The target is the DUF3368 domain-containing protein from Thiothrix.

Target sequence: MSNTVVIADASPLIALARINHLHLLPQLFSEVFMTETVRQEVVSGGNFADSKPVEQAIKAGWLQVKKLPESQYKTANQLLLDGLDPGEKSSILWALELQDNGQLTRLIIDDAKGRAAARRLSLELIGSAGIIATAKRLDLIPHARPLLEQLRASGYYLSQTVVDAALKIAGEKS

Starting minibinder: SPGLSPEEIIERLLREAEQVRARKRARVRREAAESGDLTEDEVDPLEFIADAETEQMVRLIERLGAPGAPEVRAELRRLD

Modelled complex:
């Protein structure tokens, strides 16, 4: 099993739940963590159809909620995190703490500002479209394109460049 | 190989798997830096795929043990 701590933001969890493919996460990562802040955002920000599969994943044990200490990193990195949702901030700050302690991490994060901040902090990441593409490359799903199309048709925002990258990785461009 | 315990053979296979992972990740970063053909949104999944392939190889090594070294090395060469 991988030693990598995988930390998910609310939006990718909602995205995968919305297309009925949240189960890809334990197939790819075995365990996934979320901060308590992210859990609260999933509950308050999604409808029941989106949040119910996430709560079921917690009950099943592969999605774990981490309660962070209050005097966590209130760091010199605050300017990089300005404008991010509290869930994204908590996820990035926890990943930084783990990285400082020598732990391997990976963030599951879709927001462009959050992804840019994570990259500037040298944190590894993947988005929901990248997860779908990876699942195709590893033969966990037969096709990436229908899932990407389903997600966009549901109103979930994915930029065209992100979609194009995922289709290229999956071998399904054009 | 002659002279190595099964544990030493397994440790070598694990190091070889890690070397393949590191080379594949380095190639992705080099291609992104040198050619501009890879966007950041392509780099992230490609690096993860290298990691995931290595985890599958670790599980294969665990399943086959030292007697499986030739099969493991053949698969590592194919992945590399």
């Amino acid at each position: 099993m991988s030693n990598t701590v995988v930390i998910a933001d609310a939006s990718p969890l909602i995205a995968l739940a919305r297309i009925n493919h949240l189960h890809l996460l334990p197939q790819l990562f075995s365990e996934v963590f979320m901060t308590e802040t992210v859990r609260q955002e999933v509950v308050s920000g999604g409808n029941f159809a989106d949040s119910k599969p996430v709560e079921q994943a917690i009950k099943a044990g592969w999605l774990q909620v981490k309660k962070l200490p209050e005097s966590q990193y209130k760091t010199a990195n605050q300017l990089l995190l300005d404008g991010l949702d509290p869930g994204e901030k908590s996820s990035i700050l926890w990943a930084l703490e783990l990285q400082d302690n020598g732990q391997l991490t990976r963030l599951i994060i879709d927001d462009a500002k959050g992804r840019a901040a994570a990259r500037r902090l040298s944190l590894e990441l993947i988005g929901s479209a990248g997860i779908i593409a990876t699942a195709k490359r590893l033969d966990l799903i037969p096709h990436a394109r229908p899932l990407l199309e389903q997600l966009r048709a549901s109103g979930y925002y994915l930029s065209q460049t992100v979609v194009d990258a995922a289709l290229k990785i999956a071998g399904e461009k054009s | 190989s002659p002279g190595l315990s099964p544990e030493e053979i397994i440790e070598r296979l694990l190091r070889e798997a890690e070397q393949v992972r590191a080379r594949k990740r380095a190639r992705v970063r080099r291609e992104a830096a040198e050619s501009g053909d890879l966007t950041e949104d392509e780099v992230d999944p490609l690096e993860f795929i290298a990691d995931a392939e290595t985890e599958q190889m670790v599980r294969l090594i665990e399943r086959l043990g030292a007697p499986g070294a030739p099969e493991v090395r053949a698969e590592l060469r194919r992945l590399d």

All structures and outcomes here were predicted by computation, and none was measured in an experiment.

## Glu40Ile

At first pass, Glu40Ile seemed to hurt predicted binding badly. In the starting design, Glu40 sat in the binder's second helix, resting against the target's Arg119 and forming a salt bridge with it. Isoleucine cannot pair with that positive charge, a plausible cause, though the mutant could not be placed reliably on the target. The starting design remained the current lead.

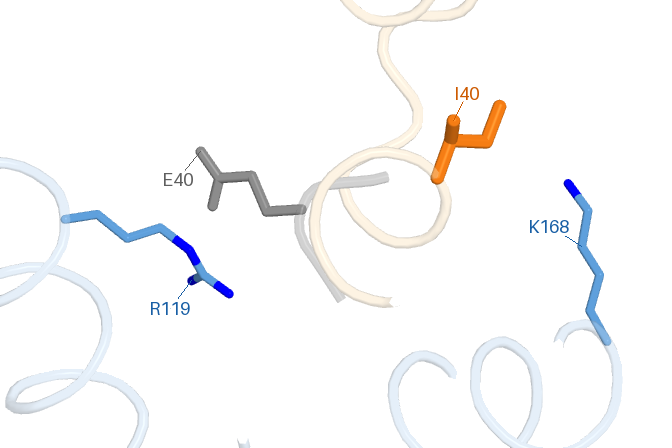
Glu40Ile laid onto the earlier pose, with the old side chain in gray, the new one in orange, and target Arg119 and Lys168 in blue. Only one of the repeated predictions is pictured each time, with dashes for its possible hydrogen bonds; the text counts only contacts that most of the models share.

## Glu47Leu

With Glu47Leu, the modelled interaction benefited. Glu47, also in the second helix, had held a negative charge close to the target's Glu124. Leucine only grazed target Arg106 and Glu124, so relief of repulsion is a likelier explanation than new packing. Binder Arg29 also gained a salt bridge to Glu124, and binder Asp41 reached target Thr161 and Val162. This mutant became the current lead.

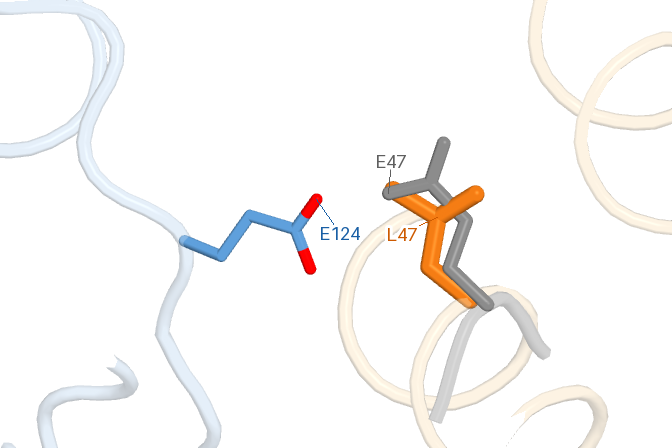
Glu47Leu beside the target's Glu124.

## Glu42Arg and Asp51Pro

For Glu42Arg with Asp51Pro, predicted binding deteriorated sharply relative to the current lead. Binder Glu42 had formed a salt bridge with target Lys168, and binder Asp51 with target Arg106. Arginine reverses the first charge, while proline removes the second and tends to break helices. Either could have done the damage, and no dependable bound structure emerged.

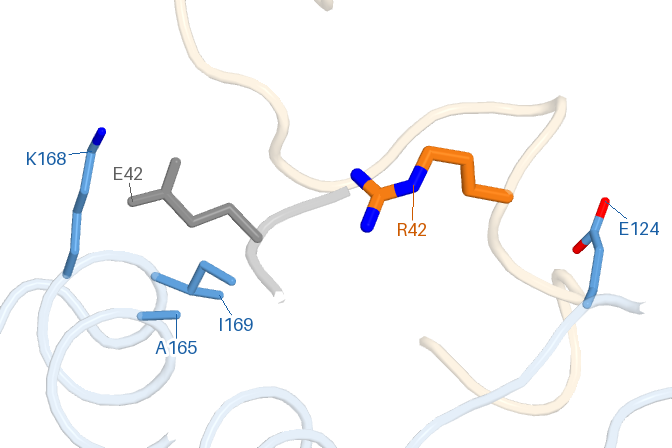
Glu42Arg laid onto the earlier pose, with target Glu124, Ala165, Lys168 and Ile169.

## Asp41Trp and Glu55Val

When Asp41Trp and Glu55Val entered the current lead, computed binding was essentially unchanged. Tryptophan gave up salt bridges to target Arg115 and Arg119 and a hydrogen bond to Thr161, lying against Arg115 and Val162. Further along the second helix, Val55 met target Phe29, where glutamate had touched Met1. Gains and losses may have cancelled, and neither replacement was kept.

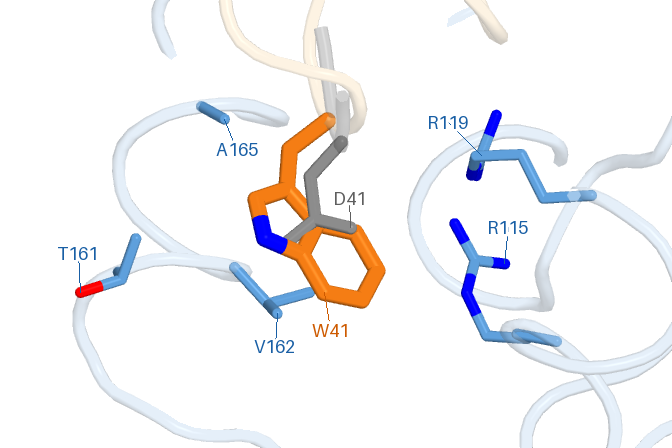
Asp41Trp among target Arg115, Arg119, Thr161, Val162 and Ala165.

## Pro45Ile

Introducing Pro45Ile brought no real shift in predicted binding. Proline, in the second helix, had touched only the target's Ile169, while isoleucine also reached Ile126, Gly130, Ala165 and Ala166. A branched hydrocarbon suits such a nonpolar patch, so the contacts don't explain the flat result. The current lead stayed as it was.

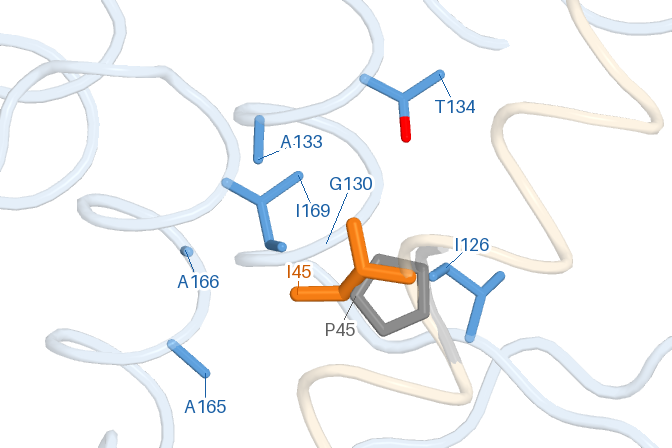
Pro45Ile with target Ile126, Gly130, Ala165, Ala166 and Ile169.

## Pro45Ile and Glu55Val

Under Pro45Ile and Glu55Val together, expected affinity moved upward. Ile45 covered the same nonpolar patch, while Val55 left target Met1 and just brushed Leu28. Binder Phe48 gained contact with target Ile131, and binder Gln56 and Arg59 hydrogen-bonded to the target backbone at Gln27 and Pro26, respectively.

Since Pro45Ile alone had been neutral, Val55 apparently contributed in this setting, perhaps by letting the helix settle differently, but it was never tried by itself. Both replacements joined Leu47 in the current lead.

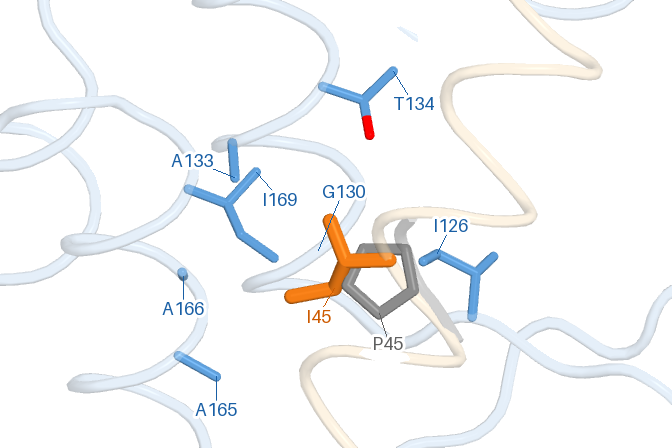
Pro45Ile in the double mutant, with target Ile126, Gly130, Ala165, Ala166 and Ile169.

## Asp41Leu and Ala52Lys

Asp41Leu with Ala52Lys appeared to hurt modelled binding severely. Leu41 lost the salt bridges to target Arg115 and Arg119. The small Ala52, in the second helix, had hardly reached target Leu28, Thr134 and Leu138. Lysine pressed against them and hydrogen-bonded to Leu28's backbone, which may not have repaid the cost of putting a charge in mostly greasy surroundings. Binder Ile45 and Phe48 also lost some packing, and the pair was dropped.

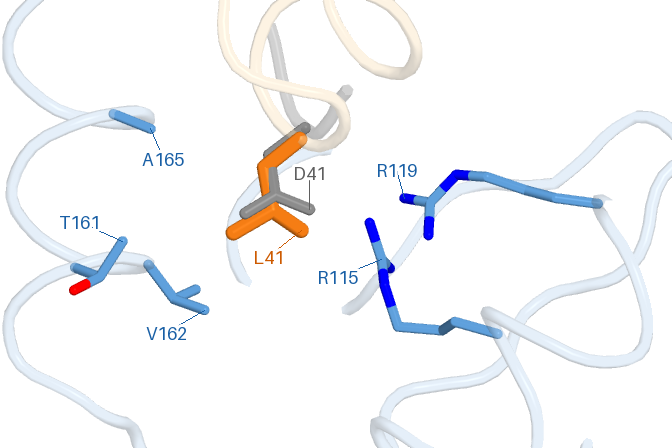
Asp41Leu near target Arg115, Arg119, Thr161, Val162 and Ala165.

## Glu18Val and Leu46Tyr

The predicted interaction suffered with Glu18Val and Leu46Tyr. Val18, in the first helix, made fuller contact with target Met1, while Tyr46, in the second, leaned on target Ile169 as leucine had. Tyrosine's larger, more polar ring may fit less well there, but the contacts show no clear cause, and neither replacement was tested alone. Neither was kept.

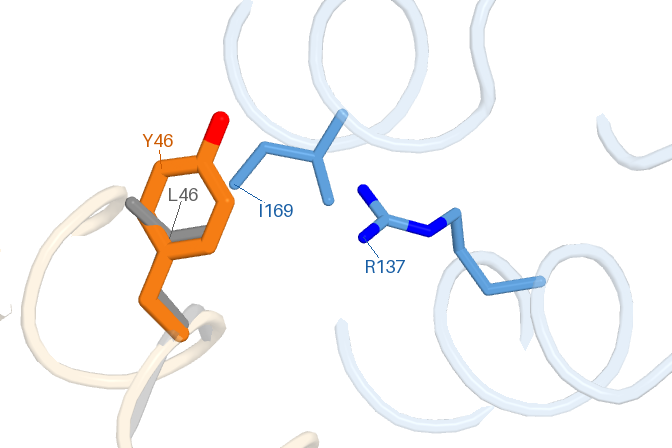
Leu46Tyr beside target Arg137 and Ile169.

## Asp41Leu and Ala52Ile

Relative to the current lead, Asp41Leu with Ala52Ile made computed binding deteriorate. Leu41 again lacked the arginine salt bridges, and Ile52 nestled against target Leu28, Phe29 and Leu138. The setback was smaller than with Lys52, the only difference between these mutants, suggesting that this spot tolerates hydrocarbon better than charge.

In both mutants, binder Ile45 lost target Ala165 and Ala166, and binder Phe48 lost target Leu28. Bulk at 52 may prop the helix away, although Leu41 could also be responsible. The current lead stood.

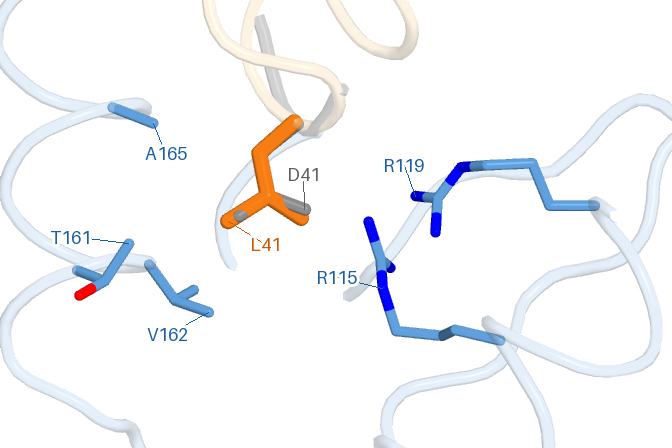
Asp41Leu with target Arg115, Arg119, Thr161, Val162 and Ala165.

## Asp44Ile and Val55Phe

Adding Asp44Ile and Val55Phe to the current lead left predicted binding about where it was. In the second helix, Ile44 surrendered salt bridges to target Arg115 and Arg119, kept Leu125 and added Ile126. Phe55 spread across target Leu28, Phe29 and Ser30. The extra packing may have offset the lost charge pairing and some thinning of contacts at binder Asp41, Ile45 and Phe48. The pair was not carried forward.

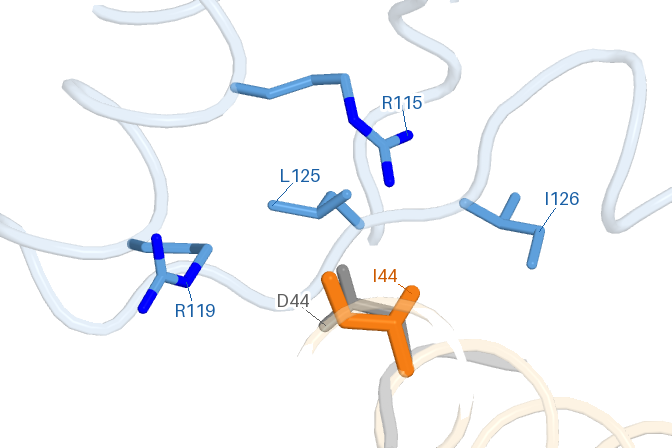
Asp44Ile among target Arg115, Arg119, Leu125 and Ile126.

## Phe48Lys

Introducing Phe48Lys produced a steep decline in modelled binding. From the middle of the second helix, Phe48 had nestled among target Leu28, Phe29, Arg106, Ile126, Ile131 and Thr134. Lysine hydrogen-bonded to Leu28's backbone but no longer packed against that residue or Ile131. A slim, positive side chain is probably a poor substitute for a ring in a largely hydrophobic pocket edged by arginine. Phe48 stayed.

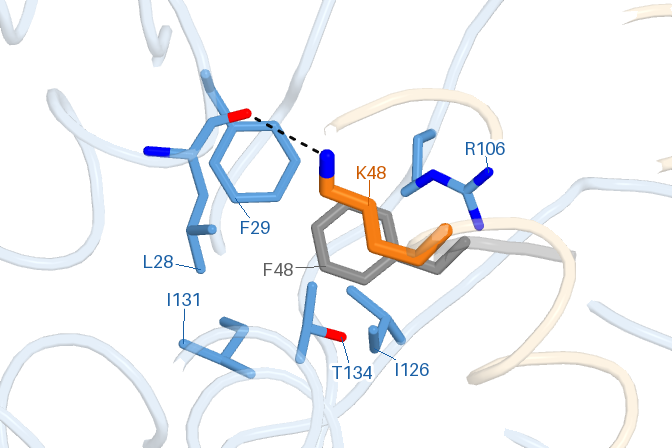
Phe48Lys surrounded by target Leu28, Phe29, Arg106, Ile126, Ile131 and Thr134.

## Glu42Met and Phe48Arg

Under Glu42Met and Phe48Arg, expected affinity fell a long way. The mutant had no trustworthy placement, leaving only the old contacts as a guide. Methionine cannot form Glu42's salt bridge to target Lys168, and arginine would bring charge into Phe48's pocket. The lysine result makes position 48 a suspect without clearing position 42, and both replacements were discarded.

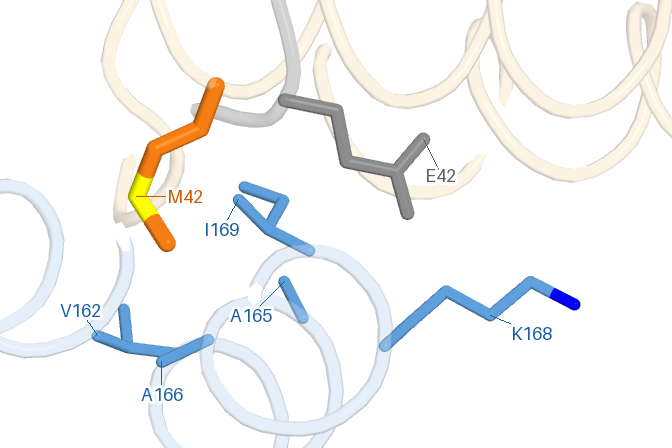
Glu42Met laid onto the earlier pose, with target Val162, Ala165, Ala166, Lys168 and Ile169.

## Asp41Glu

Asp41Glu looked neutral for predicted binding. The longer side chain kept its charge and its contact with target Val162, but no longer formed salt bridges with Arg115 and Arg119. Those bridges were apparently worth less than the structure suggested. The current lead kept its aspartate.

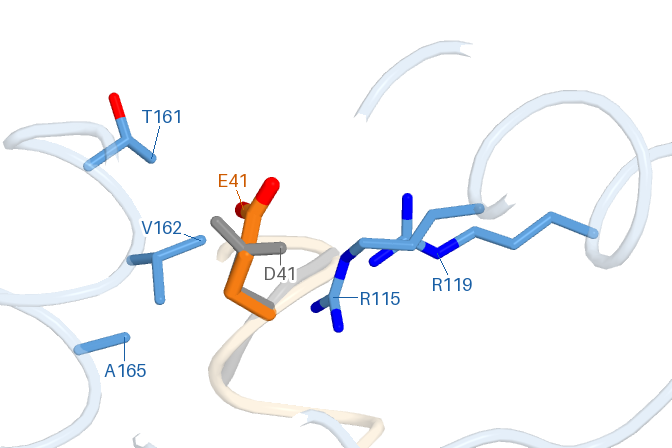
Asp41Glu near target Arg115, Arg119, Thr161, Val162 and Ala165.

## Glu18Asp

The modelled interaction was essentially unaffected by Glu18Asp. This first-helix position went from skimming target Met1 to resting on it, and binder Gln56 picked up target Leu138. With the charge preserved, these were probably minor adjustments at the rim of the interface. The replacement was not adopted.

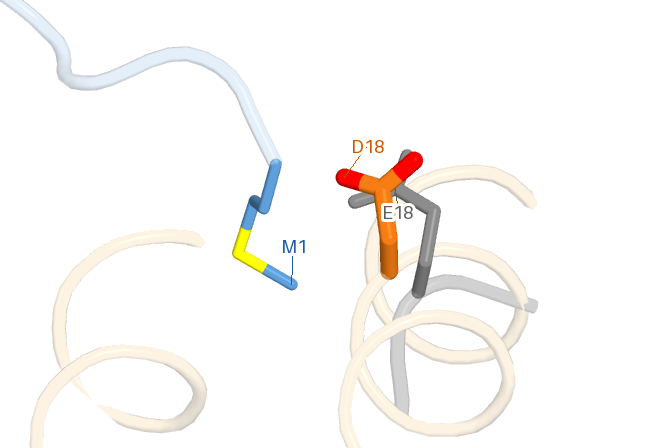
Glu18Asp beside the target's Met1.

## Arg25His and Phe48Asp

For Arg25His with Phe48Asp, computed binding fell far below that of the current lead, and the binder took a different pose. Arg25, in the first helix, had formed a salt bridge with target Glu124, whereas histidine made no lasting contact. Asp48 still touched target Ile126 but left the rest of the pocket, pairing with Arg115 and hydrogen-bonding to Gly127's backbone. These polar contacts apparently could not make up for losing the ring and the arginine together, and the mutant was set aside.

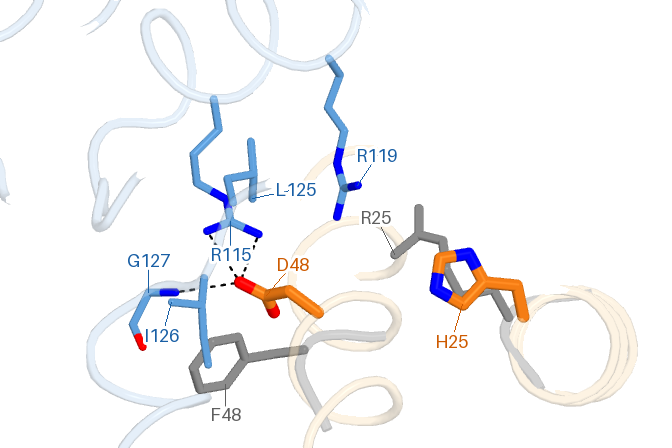
Phe48Asp and Arg25His, with the old binder laid onto the new pose, near target Arg115, Arg119, Leu125, Ile126 and Gly127.

## Asp41Ala

When Asp41Ala went into the current lead, predicted binding stayed much the same. Alanine lost the salt bridges and the packing against target Val162, making only glancing contact with Arg115, Arg119 and Ala165. As with glutamate, the bridges seemed dispensable, perhaps because binder Glu40 and Asp44 could still serve those arginines. The current lead was unchanged.

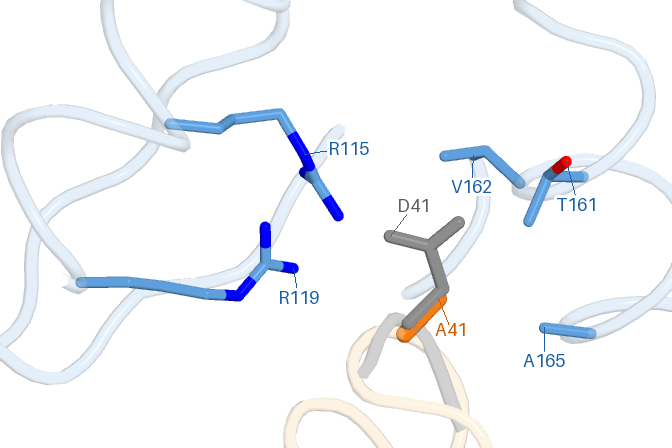
Asp41Ala with target Arg115, Arg119, Thr161, Val162 and Ala165.

## Arg25Asn and Asp44Leu

Introducing Arg25Asn and Asp44Leu gave a decline in expected binding. Asn25 lost the salt bridge to target Glu124 and found no stable partner. Leu44 lost those to target Arg115 and Arg119 and only skimmed Leu125 and Ile126. Removing Asp44's charge had been tolerated in the Ile44 and Phe55 mutant, so the cost here may reflect the missing arginine, the lack of compensating packing, or both. Neither replacement was kept.

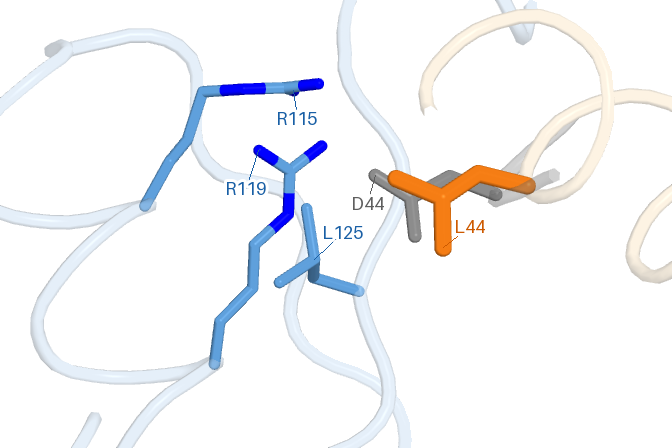
Asp44Leu beside target Arg115, Arg119 and Leu125.

## The final design

The best design overall carried Pro45Ile, Glu47Leu and Glu55Val. It was predicted to bind far better than the start, with a confidently modelled interface.

Final sequence: SPGLSPEEIIERLLREAEQVRARKRARVRREAAESGDLTEDEVDILLFIADAETVQMVRLIERLGAPGAPEVRAELRRLD

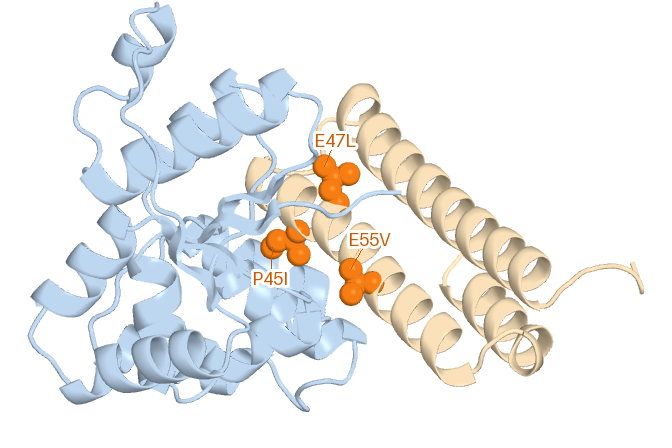
The whole final complex, with the target in pale blue, the binder in pale orange and the side chains that differ from the start as orange spheres.

## What this target wants

The predictions favored a helix with a hydrophobic center and charged flanks. The clearest requirement was at binder position 48, where phenylalanine filled the pocket around target Leu28, Phe29, Ile126 and Ile131. Binder Ile45, Leu46 and Ile49 extended that nonpolar face, though Ile45 paid off only alongside Val55. At 47, neutral leucine was preferred to an acid near target Glu124.

On the flanks, the favored design paired binder Glu40 with target Arg119, Glu42 with Lys168, Asp44 with Arg115 and Arg119, and Asp51 with Arg106, while binder Arg25 and Arg29 met target Glu124. The case for an acid was most direct at 40, whereas position 41 accepted glutamate or alanine despite losing its salt bridges.

The predictions argued most clearly against charge at binder position 48 and isoleucine at 40. Evidence from paired replacements also counselled caution over enlarging Ala52, removing Arg25 or Glu42, and placing tyrosine at 46 or proline at 51.